# Designing a minibinder against Mini-ribonuclease 3

How can a small protein cover a surface that mixes oily side chains with charged ones? The largely helical site on Mini-ribonuclease 3, from Bacillota, poses this problem: burying nonpolar surface is favorable, but covering a charge without supplying a partner is costly.

Target sequence: MPVQTLAYIGDAVYELFVRQLVLSKHRAKPGRLHSLSIQYAKAVYQAAAALRILDLLTETEKNILLRGRNADPGTIAKNASPQEYRWASGLESLLGYLHLSGEHERLEELLLLIVEEGKDHASGQ

Starting binder, 69 residues: MISEDEIFEQLFEYLLPRVIRRRKRYPGFPENYKELAKAVKPVIEWFRERYGNDPEQLRKILEMFKEDN

All structures and binding effects described here are computed predictions, not measurements. Each round mutates the baseline, the best binder so far. Mutations arrive in groups, so explanations are inferences about a shared result.

## Round 1: tyrosine in place of Phe47, glutamine in place of Met64

What does added polarity in helices 2 and 3 do?

The variant scores below the baseline. Tyr47 keeps its packing and adds a hydrogen bond to target Gln20. Gln64 bonds to target Ser37 but loses methionine's contact with target Leu23 and Leu33. The new bonds may not repay that lost nonpolar packing.

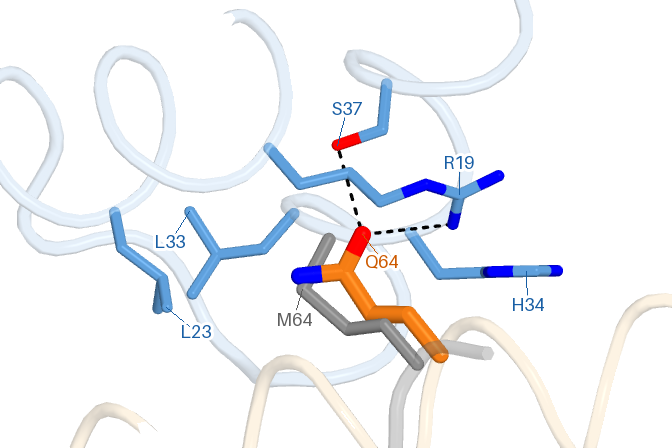
Glutamine (orange) in place of Met64 (gray), with target Arg19, Leu23, Leu33 and Ser37 (blue). Only one of the repeated predictions is pictured each time, with dashes for its possible hydrogen bonds; a bond that most other predictions lack is treated as absent in the text.

## Round 2: proline in place of Glu31, methionine in place of Glu67

What follows from removing acids from a loop and helix 3?

This pair scores above the baseline and is carried forward. Glu67 packed against target His34; Met67 also reaches target Pro30 and Gly31, a patch plausibly suited to a flexible, nonpolar chain. Pro31 grazes target Tyr8, where glutamate had no steady contact, and may stiffen the loop.

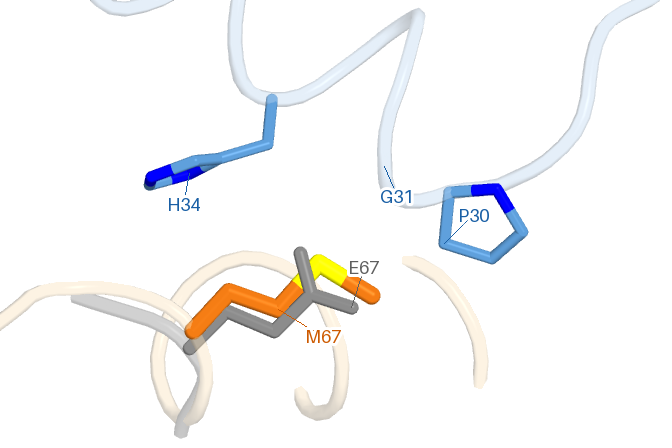
Methionine in place of Glu67, with target Pro30, Gly31 and His34.

## Round 3: glutamine in place of Tyr51, tryptophan in place of Phe65

Can helix 2 give up a ring while helix 3 takes a larger one?

The result scores far below the baseline. Gln51 loses tyrosine's hydrogen bond to target Glu108 and most of its contact with target Gln20, a likely cost. Trp65 retains phenylalanine's contacts and bonds to target Glu15, though its bulk could also hurt.

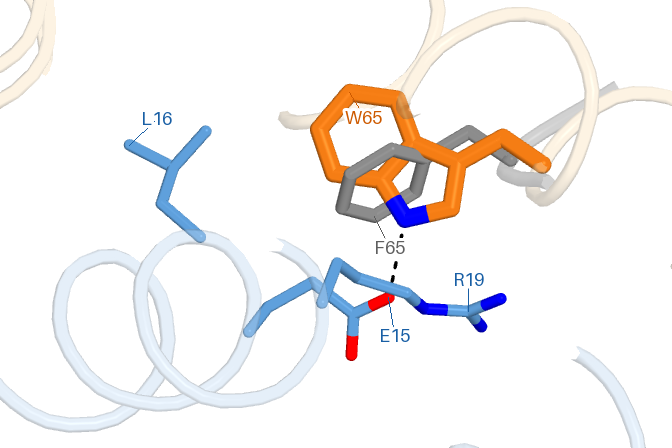
Tryptophan in place of Phe65, with target Glu15, Leu16 and Arg19.

## Round 4: tyrosine in place of Arg22, tryptophan in place of Glu63

How do aromatics fare as substitutes for charges in helices 1 and 3?

They score far below the baseline, and the binder shifts position. Arg22 formed salt bridges with target Asp11 and Glu15. Tyr22 hydrogen-bonds to target Asp11 and Glu92, but a neutral hydroxyl cannot offset their charge. Trp63 touches target Pro30, as glutamate did.

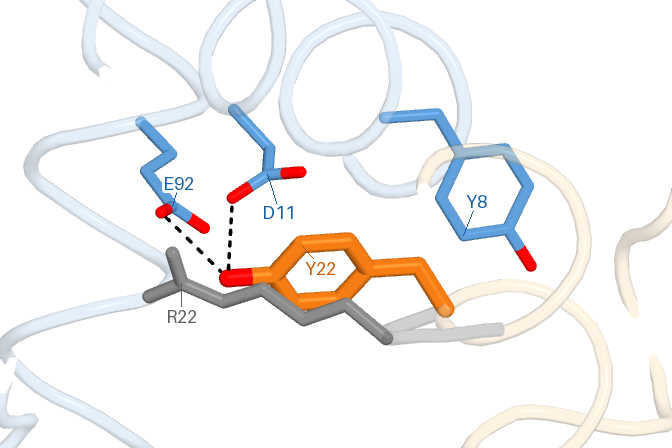
Tyrosine in place of Arg22, with target Tyr8, Asp11 and Glu92, the old binder overlaid on the new pose.

## Round 5: tyrosine in place of Arg18, methionine in place of Phe47, leucine in place of Phe65

What happens with a mutation in each helix?

Together they score below the baseline. Tyr18 sheds arginine's repulsion with target Arg19, but also its salt bridge to target Glu15. Met47 keeps phenylalanine's partners, while the smaller Leu65 loses target Glu15 and Leu16. Either loss could contribute.

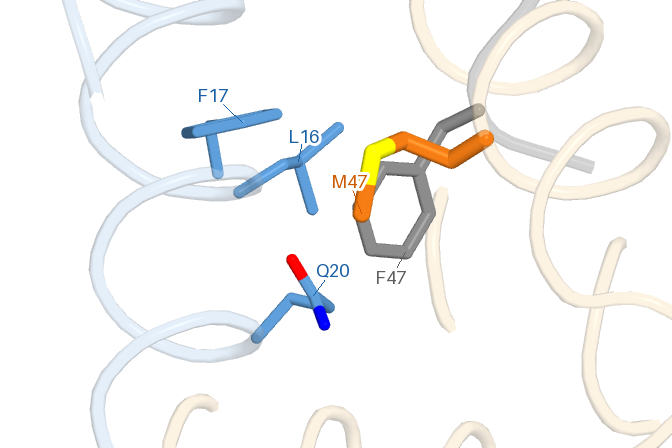
Methionine in place of Phe47, with target Leu16, Phe17 and Gln20.

## Round 6: methionine in place of Arg25, tyrosine in place of Phe29, methionine in place of Arg50

How does the binder respond to less positive charge and a loop hydroxyl?

It scores below the baseline. On helix 1, Met25 reaches target Tyr85, where arginine had no steady contact. Tyr29 keeps target Tyr8 but loses target Gln4. On helix 2, Met50 forfeits the salt bridge to target Glu108, perhaps the larger cost.

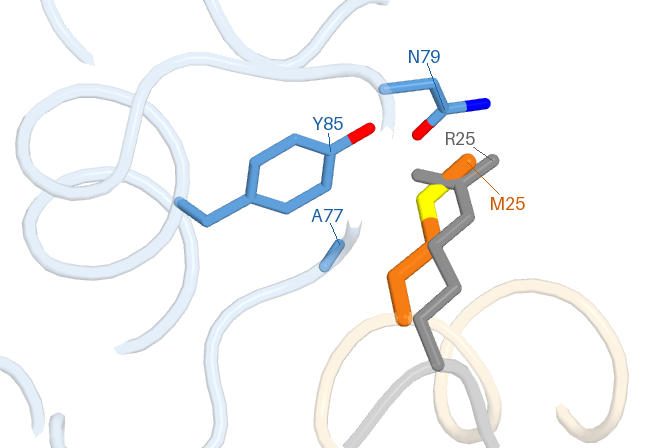
Methionine in place of Arg25, with target Ala77, Asn79 and Tyr85.

## Round 7: proline in place of Arg50, tryptophan in place of Phe65

What does proline in helix 2 do alongside a larger ring in helix 3?

The combination scores far below the baseline, with no reliable binding pose. Trp65 still allowed a pose in round 3, so suspicion falls on proline, which disrupts helical hydrogen bonding and cannot pair with target Glu108.

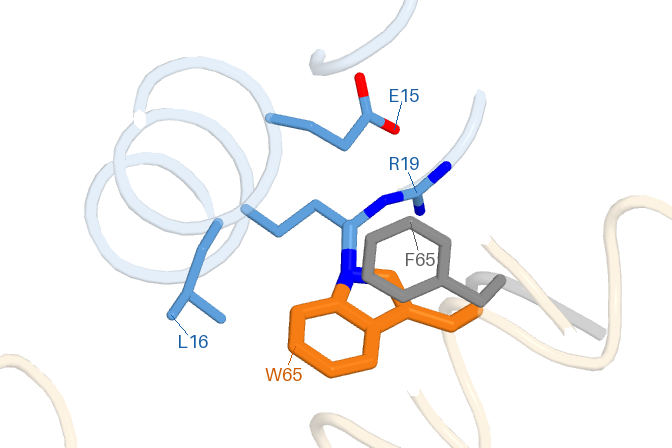
Tryptophan in place of Phe65, with target Glu15, Leu16 and Arg19.

## Round 8: methionine in place of Arg23, asparagine in place of Val43, methionine in place of Lys60

What if helices 1 and 3 become oilier and helix 2 more polar?

This design scores far below the baseline. Met23 stays against target Tyr8 but loses the salt bridge to target Glu92. Asn43 gains a backbone hydrogen bond to target His99, yet loses target Ala12 and sets an amide against nonpolar target Val13. Met60's added contact with target Pro30 apparently cannot compensate.

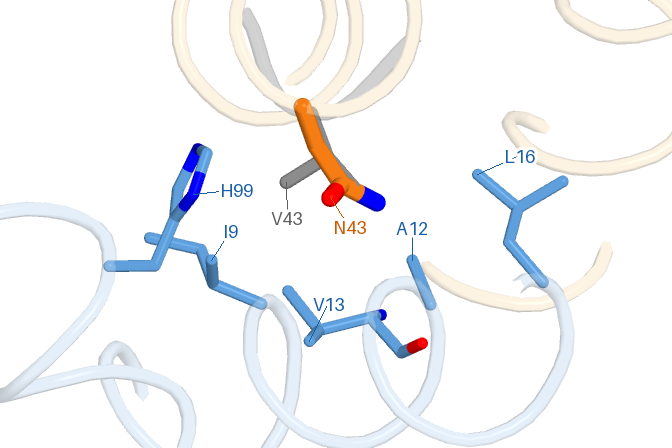
Asparagine in place of Val43, with target Ala12, Val13 and His99.

## Round 9: phenylalanine in place of Arg23, isoleucine in place of Phe47

Can helix 1 gain a ring while helix 2 loses one?

The variant scores far below the baseline, and its placement is uncertain. Phenylalanine cannot reproduce Arg23's salt bridge to target Glu92, and branched isoleucine may fit poorly where Phe47 met target Leu16 and Gln20.

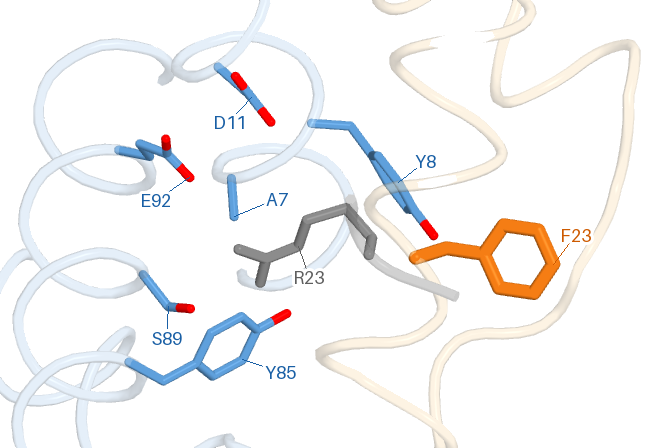
Phenylalanine in place of Arg23, overlaid on the earlier pose, with target Tyr8, Asp11 and Glu92.

## Round 10: isoleucine in place of Tyr26, leucine in place of Ile61

How do aliphatic substitutions in helices 1 and 3 compare?

They score about level with the baseline, which stays. Ile26 gives up most of tyrosine's contact with target Asp72 and Pro73. Leu61 loses target Gln20 but keeps target Arg19 and Leu23. Those losses seem cheap, or are offset by new hydrogen bonds elsewhere.

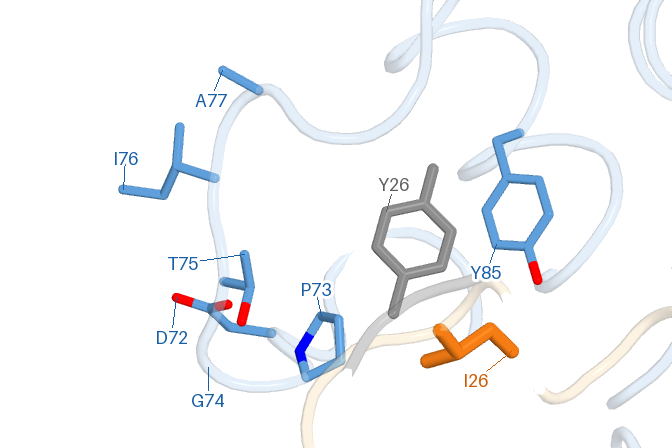
Isoleucine in place of Tyr26, with target Asp72, Pro73 and Tyr85.

## Round 11: tyrosine in place of Pro27, leucine in place of Gln57

What comes of a ring ending helix 1 and an oilier helix 3?

The pair scores above the baseline and replaces it. Leu57 keeps glutamine's contact with target Leu23 and adds packing on target Gln20, plausibly burying more nonpolar surface. Tyr27 loses proline's contact with target Ile76 and finds no steady partner, so contacts explain no benefit there.

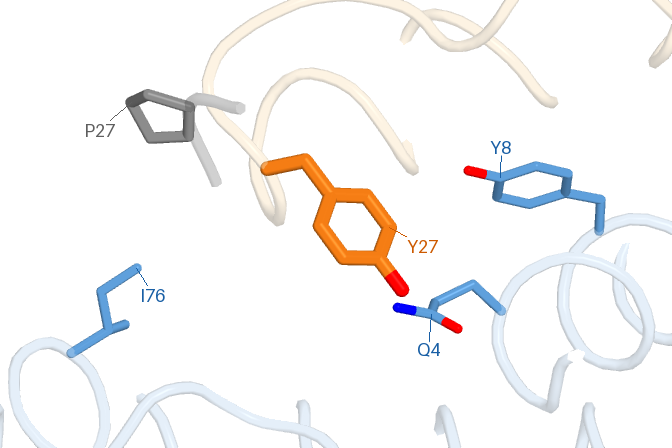
Tyrosine in place of Pro27, with target Gln4, Tyr8 and Ile76.

## Round 12: arginine in place of Tyr26, tyrosine in place of Trp46, glycine in place of Lys60

What if helix 1 gains a charge while side chains in the other helices shrink?

All three are carried forward, scoring above the baseline. Tyr26 now rests only on target Tyr85; Arg26 keeps that contact, adds a salt bridge to target Glu92, and hydrogen-bonds to target Gln46 and the backbone of target Ala41. Tyr46 trades tryptophan's packing on target Val13 and Leu107 for target Phe17 and a hydrogen bond to target Glu108. These polar pairings probably outweigh Gly60's reduced contact with target Leu23.

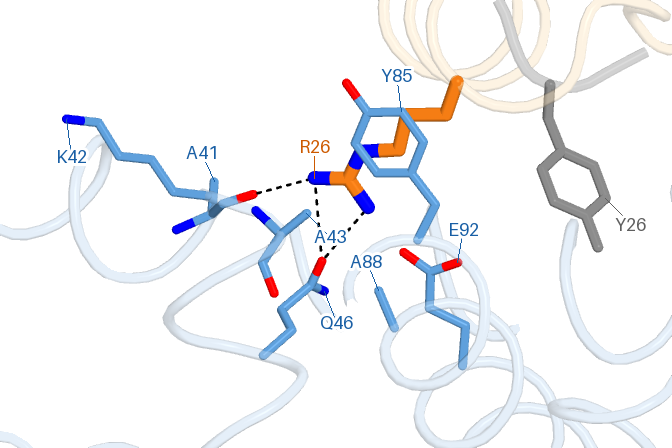
Arginine in place of Tyr26, with target Ala41, Gln46, Tyr85 and Glu92.

## Round 13: leucine in place of Arg23, glutamine in place of Tyr46

How does a less polar helix 1 combine with an amide in helix 2?

It scores far below the baseline. The binder's Leu23 keeps target Tyr8 but loses arginine's salt bridges to target Asp11 and Glu92, echoing round 8. The binder's Gln46 bonds to target His99 and His104 while abandoning target Phe17 and Glu108. Both acidic regions lose a partner, which may explain the drop.

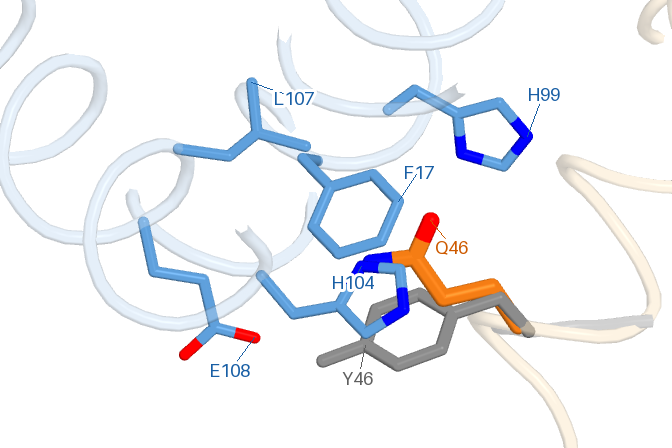
Glutamine in place of Tyr46, with target Phe17, His99, His104 and Glu108.

## Round 14: lysine in place of Arg22, tryptophan in place of Tyr46, leucine in place of Phe65

Do substitutions that preserve charge or nonpolar character matter?

These score below the baseline. Lys22 keeps the salt bridges and adds target Glu92. Trp46 regains target Leu107 but loses target Phe17 and the hydrogen bond to target Glu108; the binder's Tyr51 loses the same partners. Leu65 drops target Glu15. The cost seems likelier to lie away from position 22.

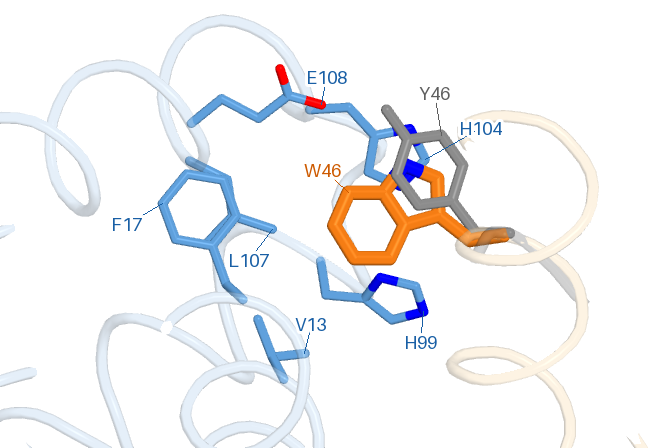
Tryptophan in place of Tyr46, with target Phe17, His99, Leu107 and Glu108.

## Round 15: methionine in place of Arg22, histidine in place of Phe47, leucine in place of Phe65

What if Leu65 comes with a neutral position 22 and a polar ring?

The trio scores far below the baseline. Met22 loses the salt bridges and only brushes target Asp11. His47 keeps target Leu16 but loses target Phe17 and Gln20. Leu65 behaves as in round 14, so the steeper fall probably involves the other mutations.

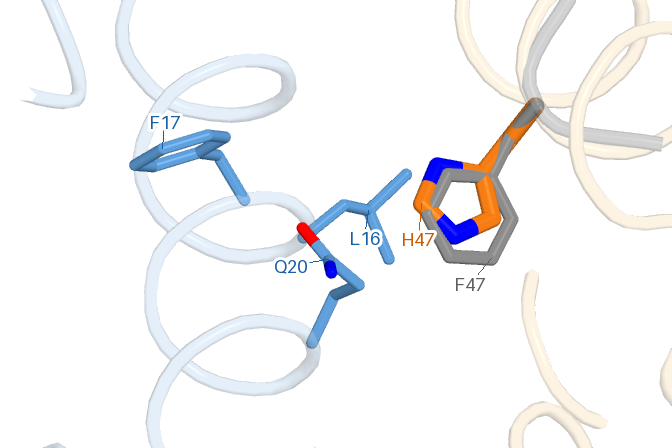
Histidine in place of Phe47, with target Leu16, Phe17 and Gln20.

## Round 16: leucine in place of Arg22, tyrosine in place of Phe29, tyrosine in place of Asp68

What follows from removing opposite charges in helices 1 and 3 and altering the loop?

The design scores far below the baseline, without a dependable pose. Leucine cannot pair with target Asp11 or Glu15, and Tyr68 cannot reproduce aspartate's salt bridge to target Arg19. Phe29 made only glancing contacts, so the lost charges are likelier causes.

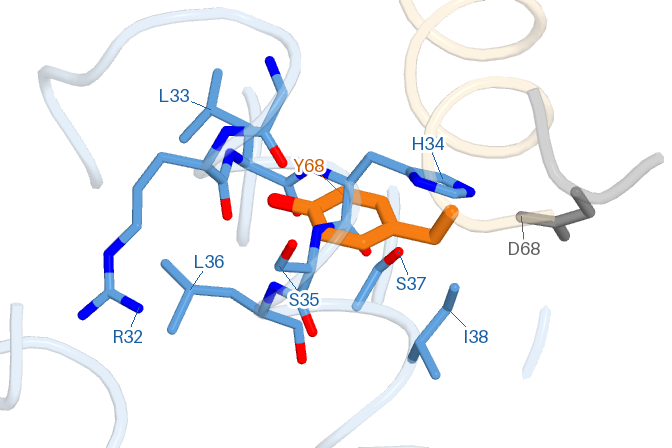
Tyrosine in place of Asp68, overlaid on the earlier pose, with target Leu33, His34 and Ser37.

## What this target wants from a binder

The best design comes from round 12 and includes the mutations of rounds 2 and 11. It scores far above the start, with a confidently predicted interface.

Final binder: MISEDEIFEQLFEYLLPRVIRRRKRRYGFPPNYKELAKAVKPVIEYFRERYGNDPELLRGILEMFKMDN

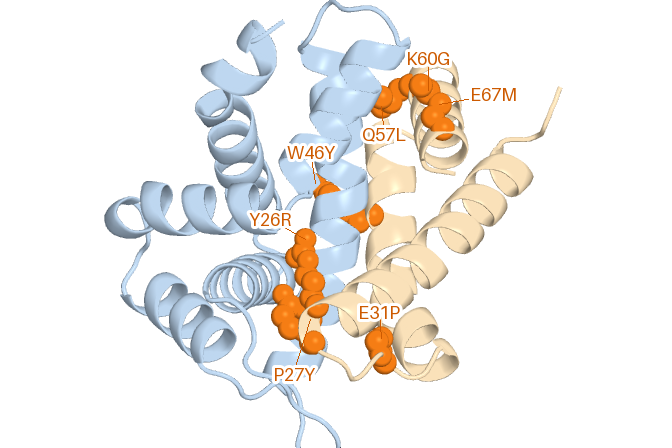
The final complex, target pale blue and binder pale orange, with side chains that differ from the start as orange spheres.

The predictions favor positive charge on helix 1, where Arg22, Arg23 and Arg26 meet the target's Asp11, Glu15 and Glu92. Beside them, Tyr27 now packs on target Pro73, Tyr85 and Ser89.

On helix 2, they favor nonpolar Val43 against target Val13 and the Phe47 ring against target Leu16 and Phe17. Tyr46, Arg50 and Tyr51 offer hydroxyls and charge to target Glu108.

On helix 3, they favor nonpolar Leu57, Ile61, Met64, Phe65 and Met67 along the target's Arg19, Leu23 and His34, with Asp68 pairing with target Arg19.

Although no mutation is tested alone, the predictions argue against neutral residues at binder positions 22 and 23, proline within helix 2, replacing Phe47 or Phe65, and trading nonpolar packing for an isolated hydrogen bond.